Biochemist: The target is a DUF1573 domain-containing protein from an unclassified Flavobacterium, and the binder is a nanobody. Both are numbered sequentially along the chains shown.
Target sequence: MIKRYYITCCLVLTLMSCNSDLTKHKTNIEIQDNNRHYSPILYEQMIELVYKIKNTGKAPLVISDIFTSCACIVINDGTTKMIPIGKEGFIRLSYTASMNIGYAKHHISIFGNFEDNEPRELIFDIHIVPSQLLIKDYEDVFREENLKKGGLKTFIDGDESHKGYYVDE
Starting nanobody: EVQLVESGGGLVQAGESLRLSCAASGSISSDYNMGWYRQPPGKQREGVAAISSAGRAIYAESVKGRFAISKANAKNTVYLQMNSLRPEDTAVYYCKVWTDDGLYWGQGTQVTVSS

Structure prediction before any mutation:
Amino acid sequence: MIKRYYITCCLVLTLMSCNSDLTKHKTNIEIQDNNRHYSPILYEQMIELVYKIKNTGKAPLVISDIFTSCACIVINDGTTKMIPIGKEGFIRLSYTASMNIGYAKHHISIFGNFEDNEPRELIFDIHIVPSQLLIKDYEDVFREENLKKGGLKTFIDGDESHKGYYVDE
Amino acid sequence: EVQLVESGGGLVQAGESLRLSCAASGSISSDYNMGWYRQPPGKQREGVAAISSAGRAIYAESVKGRFAISKANAKNTVYLQMNSLRPEDTAVYYCKVWTDDGLYWGQGTQVTVSS
Repeated sequence: MIKRYYITCCLVLTLMSCNSDLTKHKTNIEIQDNNRHYSPILYEQMIELVYKIKNTGKAPLVISDIFTSCACIVINDGTTKMIPIGKEGFIRLSYTASMNIGYAKHHISIFGNFEDNEPRELIFDIHIVPSQLLIKDYEDVFREENLKKGGLKTFIDGDESHKGYYVDE
Repeated sequence: EVQLVESGGGLVQAGESLRLSCAASGSISSDYNMGWYRQPPGKQREGVAAISSAGRAIYAESVKGRFAISKANAKNTVYLQMNSLRPEDTAVYYCKVWTDDGLYWGQGTQVTVSS
């Protein structure tokens, strides 16, 4: 008598639990070319950044929020908020060089149904250069860089793929 | 359904502190993320701080070292301690909660910092 109630109750609870779990599954991603080093840009220049991400887990990815460290970073239309299992999506950003002149490093936090309940980070750095300084000192800097590492073009443009950035090996 | 109630806003002088609270009413899971956003006069809403369900805090560069976000899970409440306030911190402050069940925004609380 007690065993029959217990068996019936467990079966019902198991079915209800399985149904509710289908909407709360966790997943993970792989970020292509994270921790990027962009070519220098001029103060107040705007550039677009696109991160490609792949859902490598066992549930659809739902991005619930994207938190930026600076108002200088805006999330653009065309950003993928839901990525099916095994598929790729894009995070599209605009960056305006309105911060201090010099080196800047930025983090963008992606919140979603990740396996460890922690956000995922998009990372880039960049140098912001005033146009007046670039004109005045350009010849000396350009000469030295050409001798060391294949020229100022690599430093300014990033790699030859015209992505505008490079990543570490 | 979850409703968010912000409190702790007001008028203060530069250099002073305020503590904002955001209490979530209703039934939510303990696995929630929460963030503070602000809308300065005439500007778009911007992120200020966020805290993950595991307790990892994230800050906008403009507030690092001055603001601190924390959670009290037993009360379903998040706090934003705002120290060394500046006139540029003047804004309507909103909390946002995201959970497995949805995204929720508070109605906002005004913070005004006079020089």
Everything we discuss, structures and outcomes alike, is computed by a structure prediction model, and no experiment has tested it. The first variant carries two substitutions in the binder: Ser52 to Pro in CDR2 and Asp100 to Glu in CDR3. How does it compare with the parent, which here is the starting design?

Structural biologist: It is a poorer predicted binder, so the parent stays. In the parent, the binder's Ser52 hydrogen-bonds to the target's Glu118, and its Asp100 forms a salt bridge with the target's Lys26. The model can't place the variant with confidence, so its new contacts can't be read. Proline has no polar side chain to replace serine's, which may matter, whereas glutamate keeps the acid. With both changed together, neither can be blamed alone.

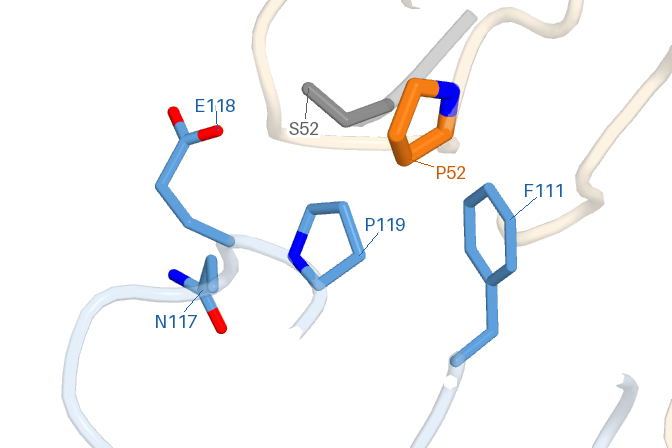
Ser52 to Pro in the binder, with the old side chain in gray, the new one in orange, and the target's Phe111, Asn117, Glu118 and Pro119 in blue. Only one of the repeated predictions is pictured each time, with dashes for its possible hydrogen bonds; the discussion ignores those that don't recur across predictions.

Biochemist: Next is a single substitution in CDR2, Arg56 to Pro.

Structural biologist: This variant is also a poorer predicted binder, and the parent is unchanged. The parent's Arg56 lies against the target's Glu118 and forms a salt bridge with its Glu121. Proline brings no charge, and the model finds no pose it trusts for the variant. The likely reason is the loss of a positive side chain facing two target acids.

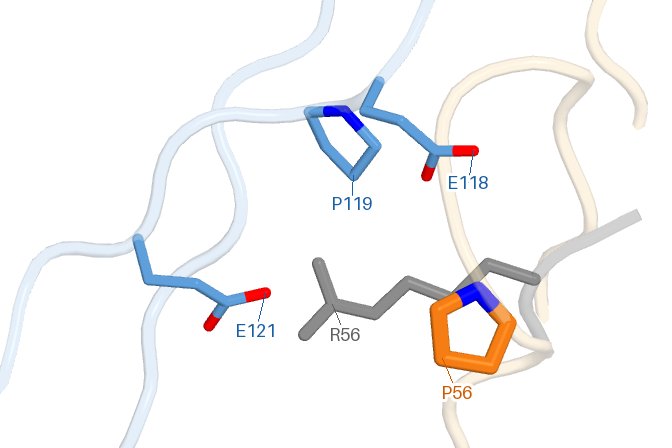
Arg56 to Pro in the binder, laid onto the earlier design's pose, near the target's Glu118, Pro119 and Glu121.

Biochemist: Now Leu103 to Gln, at the end of CDR3.

Structural biologist: The model ranks it a far better predicted binder, and it becomes the new parent. Leu103 only skims the target's Ser64, while Gln103 hydrogen-bonds to the backbone of that residue. Elsewhere, the salt bridge to the target's Lys26 passes from the binder's Asp100 to its Asp31. My inference is that a polar side chain suits this edge of the interface better than an oily one that has little to bury itself against.

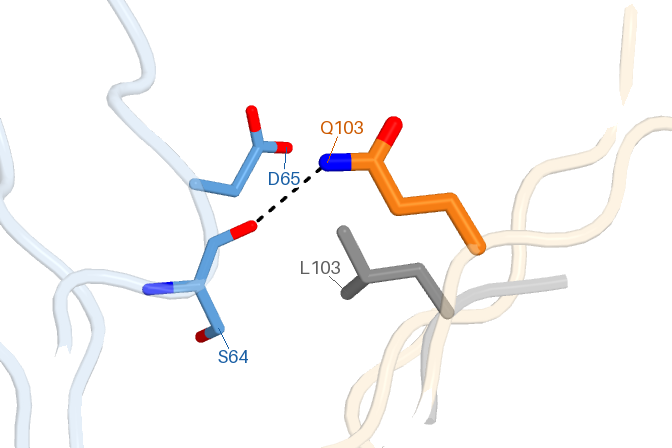
Leu103 to Gln in the binder, near the target's Ser64 and Asp65.

Biochemist: On that Gln103 parent, two substitutions come together: Gly55 to Ala in CDR2 and Asp101 to Ser in CDR3.

Structural biologist: The pair makes a poorer predicted binder, so the Gln103 design remains the parent. Gly55 has only a marginal contact with the target's Glu118, and Ala55 has none that lasts. Residue 101 has no steady contact with the target either before or after. Those small differences don't explain the result, and the two substitutions can't be separated.

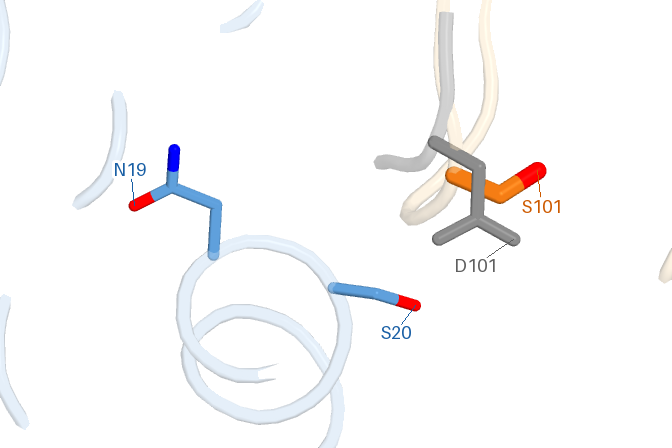
Asp101 to Ser in the binder, with the target's Asn19 and Ser20 drawn.

Biochemist: What about Thr99 to Arg, in CDR3?

Structural biologist: It is a better predicted binder and is carried forward, so the parent now has Arg99 and Gln103. The contacts don't show why. Residue 99 just grazes the target's Ser64 in both designs, and the model even loses two interactions elsewhere: the salt bridge from the binder's Asp31 to the target's Lys26, and the hydrogen bond from Gln103 to the backbone of Ser64. Arginine's added positive charge might help at longer range, but that is only a possibility.

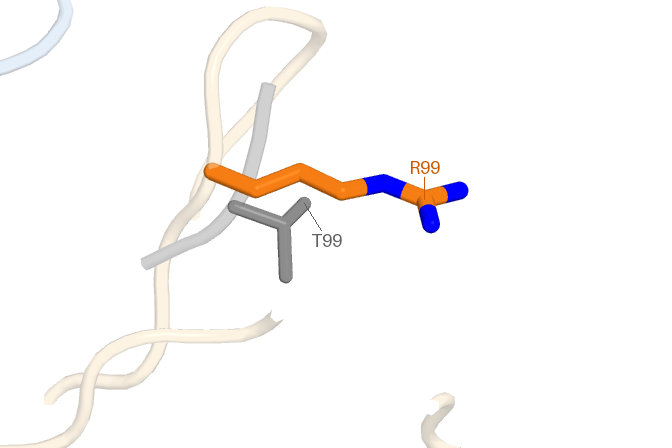
Thr99 to Arg in the binder, where no target residue is close enough to be drawn.

Biochemist: Back to CDR2, with Ser53 to Gly.

Structural biologist: The two are level as predicted binders, and the parent is kept. Serine touches the target's Asn117 only lightly, and glycine does the same. With so little contact at stake, the serine side chain seems to add nothing the model can detect.

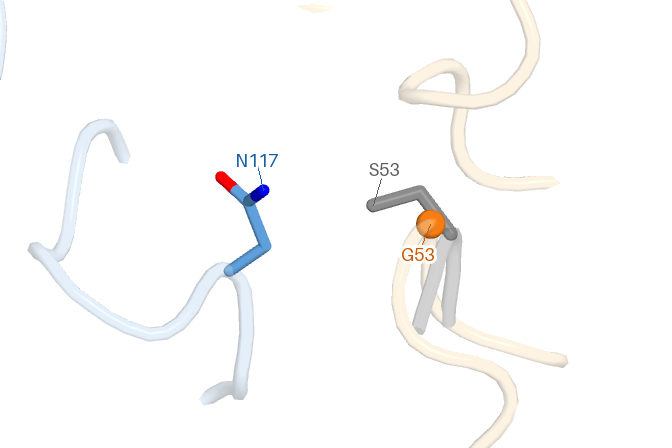
Ser53 to Gly in the binder, near the target's Asn117.

Biochemist: One residue earlier, Ser52 to Met.

Structural biologist: That gives a far poorer predicted binder, and the parent stands. Ser52 hydrogen-bonds to the target's Glu118. Met52 instead lies against the target's Phe111, Glu118 and Pro119, so it actually touches more of the surface. The whole pose shifts, though. Arg56 loses its salt bridge with the target's Glu121, and the binder's Ala54 comes away from Asn117 and Glu118. New contacts from the binder's Gln44 and Glu46 to the target's Cys70 and Ala71 don't make up for it. Methionine is probably too large for this spot.

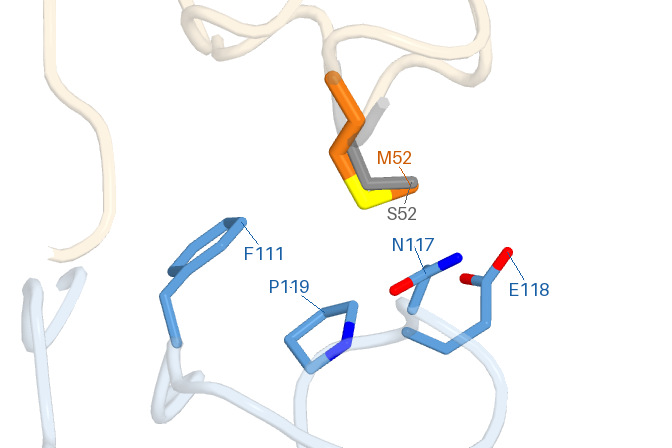
Ser52 to Met in the binder, near the target's Phe111, Asn117, Glu118 and Pro119.

Biochemist: In CDR3, Trp98 to Lys.

Structural biologist: Another far poorer predicted binder, so no change of parent. Trp98 lies across the target's Ser64, Asp65 and Phe111. With lysine there, the model has no reliable pose. Lysine could in principle attract Asp65, but it lacks the broad aromatic surface that tryptophan offers Phe111, and that is the likelier loss.

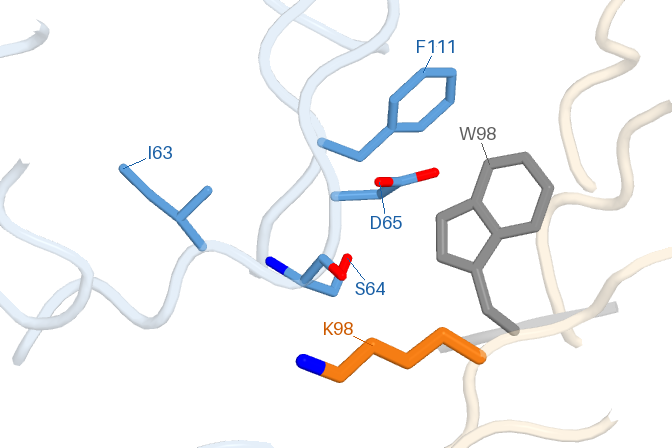
Trp98 to Lys in the binder, laid onto the earlier design's pose, near the target's Ile63, Ser64, Asp65 and Phe111.

Biochemist: Position 103 again, this time Gln103 to Ser.

Structural biologist: No real difference in predicted binding, and the parent keeps its glutamine. In this parent Gln103 no longer holds a steady contact with the target, and Ser103 has none either. Both side chains are polar, which may be all this position needs.

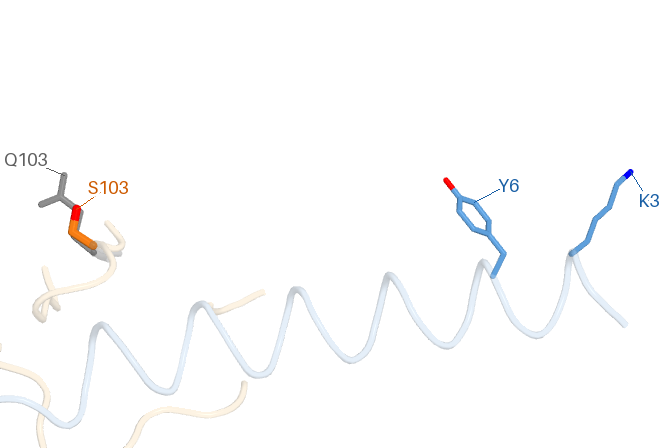
Gln103 to Ser in the binder, with the target's Lys3 and Tyr6 drawn.

Biochemist: Then a CDR2 pair: Arg56 to Lys and Ile58 to Val.

Structural biologist: Together they make a better predicted binder, which becomes the new parent. Arg56 rests on the target's Glu118 and Glu121 and forms a salt bridge with Glu121. Lys56 gives up that salt bridge and lies along Glu118 and Pro119. Val58 still covers the target's Phe67 and Phe111, as Ile58 did, and also reaches Ser109. Around them, Ser52 switches its hydrogen bond from Glu118 to the backbone of the target's Asn117, and Trp98 gains one to Ser64. Both substitutions are conservative, one keeping the positive charge and the other the oily character, but the model doesn't tell us which one brings the gain.

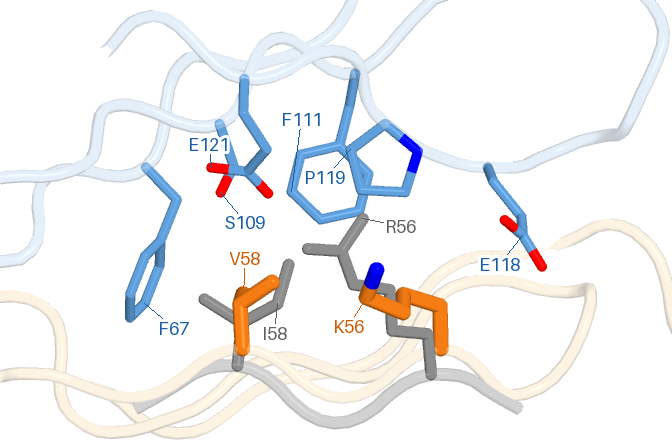
Arg56 to Lys and Ile58 to Val in the binder, near the target's Phe67, Ser109, Phe111, Glu118, Pro119 and Glu121.

Biochemist: On this parent, with Lys56, Val58, Arg99 and Gln103, the next substitution is Arg99 to Leu.

Structural biologist: The variant is a far poorer predicted binder, and the parent is retained. Arg99 itself makes only a glancing contact with the target's Ser64, and Leu99 makes no steady one. The clearer changes are next door: Trp98 leaves the target's Phe111 and now hydrogen-bonds to the backbone of Ser64 rather than its side chain, while Asp100 leaves the target's Val62. An oily side chain with little to cover it may disturb this part of the loop, though that is an inference.

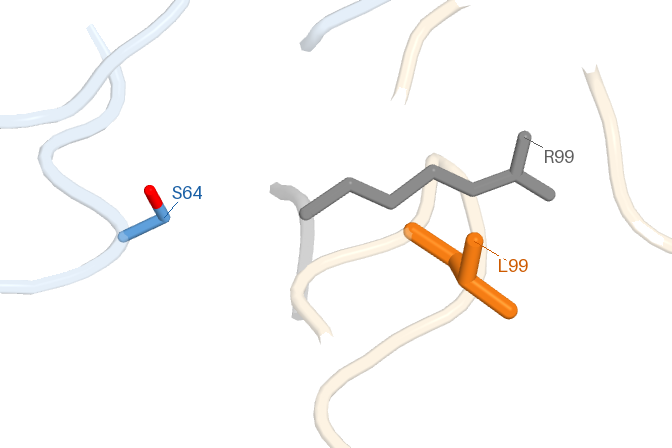
Arg99 to Leu in the binder, near the target's Ser64.

Biochemist: Tyr59 to Pro, at the end of CDR2?

Structural biologist: A poorer predicted binder, so the parent holds. Tyr59 brushes the target's Phe67 and Ser69, and Pro59 reaches only Phe67. The larger losses are at its neighbors. Val58 no longer meets the target's Ser109 and Phe111, and Ser52 loses its hydrogen bond to the backbone of Asn117. Tyr59 probably matters more for supporting those residues than for its own contacts.

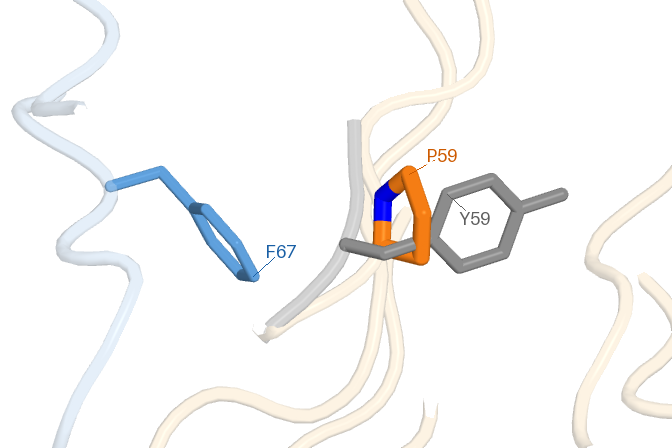
Tyr59 to Pro in the binder, near the target's Phe67.

Biochemist: Now a pair spanning two loops: Ala50 to Ser in CDR2 and Lys96 to Val in CDR3.

Structural biologist: This double variant is a far poorer predicted binder, and it is not carried forward. In the parent, Ala50 sits against the target's Phe67 and Phe111, and Lys96 forms a salt bridge with the target's Asp65. The model gives no dependable pose for the variant. Valine can't carry the charge that pairs with Asp65, and serine puts a polar group against two aromatic rings. Either could be costly, and this pair can't say which.

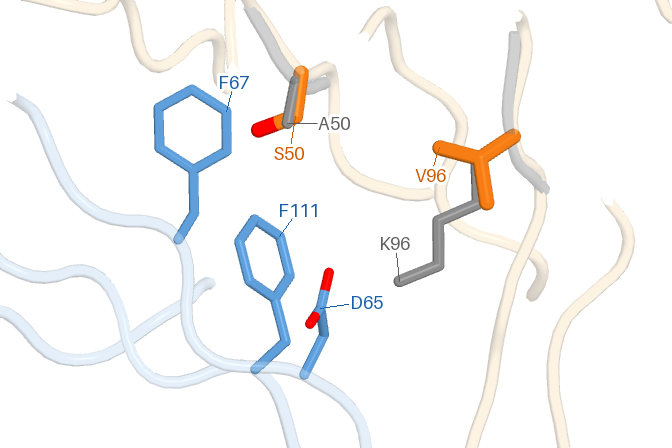
Ala50 to Ser and Lys96 to Val in the binder, laid onto the earlier design's pose, near the target's Asp65, Phe67 and Phe111.

Biochemist: Another pair, Val58 to Thr and Tyr59 to Trp.

Structural biologist: Here too the prediction is a far poorer binder, and the parent remains. Thr58 gains hydrogen bonds to the target's His107 and Ser109 and stays against Phe67, but it loses Phe111. Trp59 still makes only light contact, now touching His107 as well as Phe67 and Ser69. The new hydrogen bonds may not repay the lost oily contact with Phe111, although the bulkier Trp59 could also be at fault.

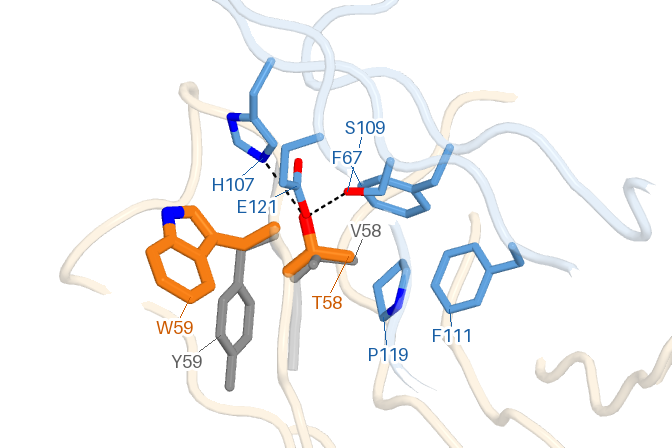
Val58 to Thr and Tyr59 to Trp in the binder, near the target's Phe67, His107, Ser109, Phe111, Pro119 and Glu121.

Biochemist: Trp98 to Ile keeps an oily side chain at that CDR3 position. How does it do?

Structural biologist: It ranks as a far poorer predicted binder, leaving the parent as it was. Trp98 hydrogen-bonds to the target's Ser64 and covers Ser64, Asp65 and Phe111. The model has no firm pose with isoleucine. Oily character alone therefore doesn't seem to be enough, and the size and aromatic surface of tryptophan are probably what count.

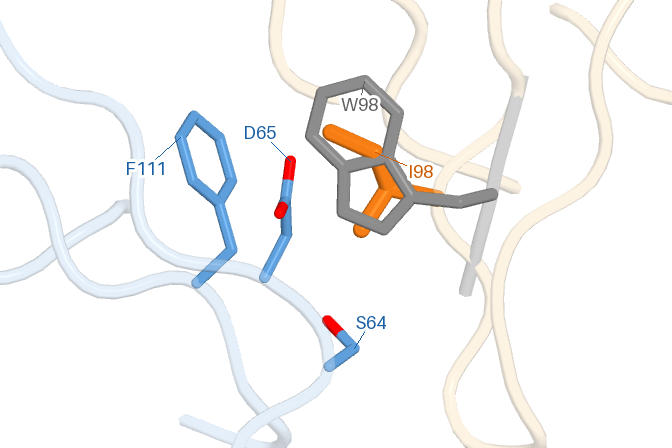
Trp98 to Ile in the binder, near the target's Ser64, Asp65 and Phe111.

Biochemist: And Ser52 to His?

Structural biologist: Predicted binding is far poorer, and the parent is kept. The contacts alone would suggest otherwise: His52 keeps the hydrogen bond to the backbone of the target's Asn117 and adds contact with Phe111, Asn117 and Pro119. Size is the likeliest problem, since histidine is much bulkier than serine.

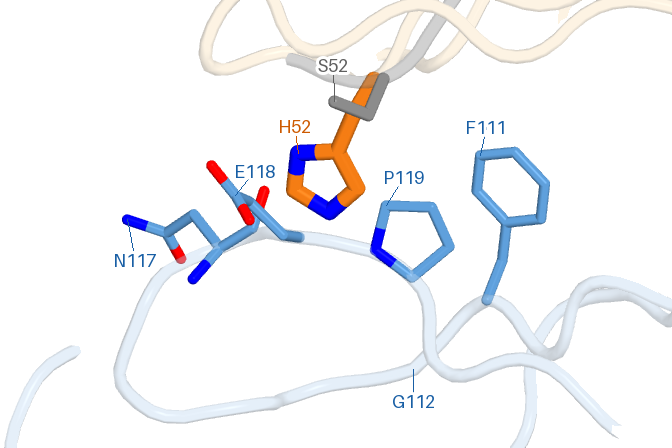
Ser52 to His in the binder, near the target's Phe111, Gly112, Asn117, Glu118 and Pro119.

Biochemist: Ser53 to Glu, also in CDR2?

Structural biologist: It is a poorer predicted binder, so the parent stays in place. Glu53 lies more fully against the target's Asn117 than Ser53 does, yet the ranking falls. Asn117 sits between Asp116 and Glu118 in the target's sequence, so a new negative charge here is probably unwelcome.

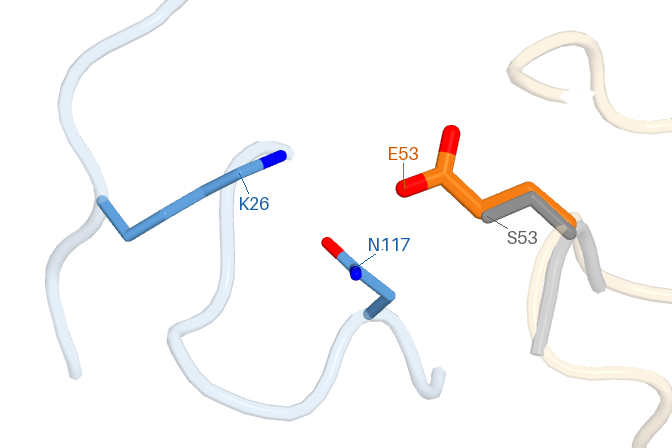
Ser53 to Glu in the binder, near the target's Lys26 and Asn117.

Biochemist: Which design stands as the overall best?

Structural biologist: The parent with Arg56 to Lys, Ile58 to Val, Thr99 to Arg and Leu103 to Gln. It is a far better predicted binder than the starting design, and the model is confident in its interface.
Best design: EVQLVESGGGLVQAGESLRLSCAASGSISSDYNMGWYRQPPGKQREGVAAISSAGKAVYAESVKGRFAISKANAKNTVYLQMNSLRPEDTAVYYCKVWRDDGQYWGQGTQVTVSS

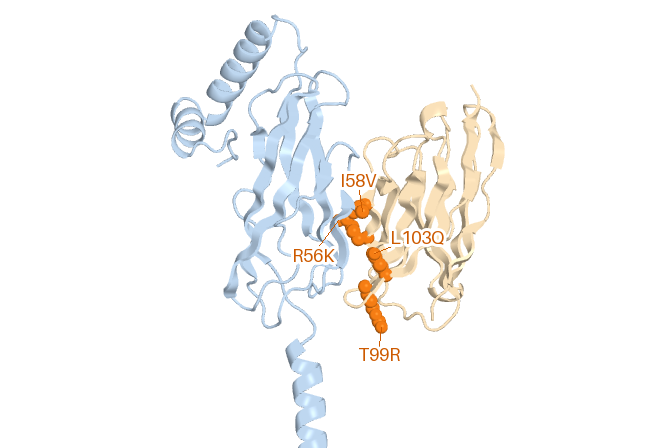
The whole final complex, with the target in pale blue, the binder in pale orange, and the side chains that differ from the start as orange spheres.

Biochemist: So what does this target want from a binder?

Structural biologist: The predictions favor an aromatic and oily center with charges placed around it. The target's Phe67 and Phe111 form the center. Trp98 is the clearest requirement there, since both lysine and isoleucine fail badly in its place. Val58 and Ala50 also cover those rings, and small oily side chains look suitable, though the unfavorable changes at both positions came in pairs.

Around that center, the predictions favor a positive side chain at 56, facing the target's Glu118. Lys96 pairs with the target's Asp65 and looks worth keeping, but it was never changed alone. Position 52 favors a small polar serine, because methionine and histidine both add contacts and still do much worse. Position 53 tolerates glycine but not glutamate. Tyr59 is better kept than replaced by proline.

At the edge of CDR3, position 103 favors a polar side chain, with glutamine and serine equivalent, and position 99 favors arginine over threonine or leucine for reasons the contacts leave open. What to avoid, then, is bulk at 52, added negative charge at 53, loss of the aromatic ring at 98, and oily side chains at 99 and 103. More contact is not a reliable guide by itself: several variants here touch more of the target and are still poorer predicted binders.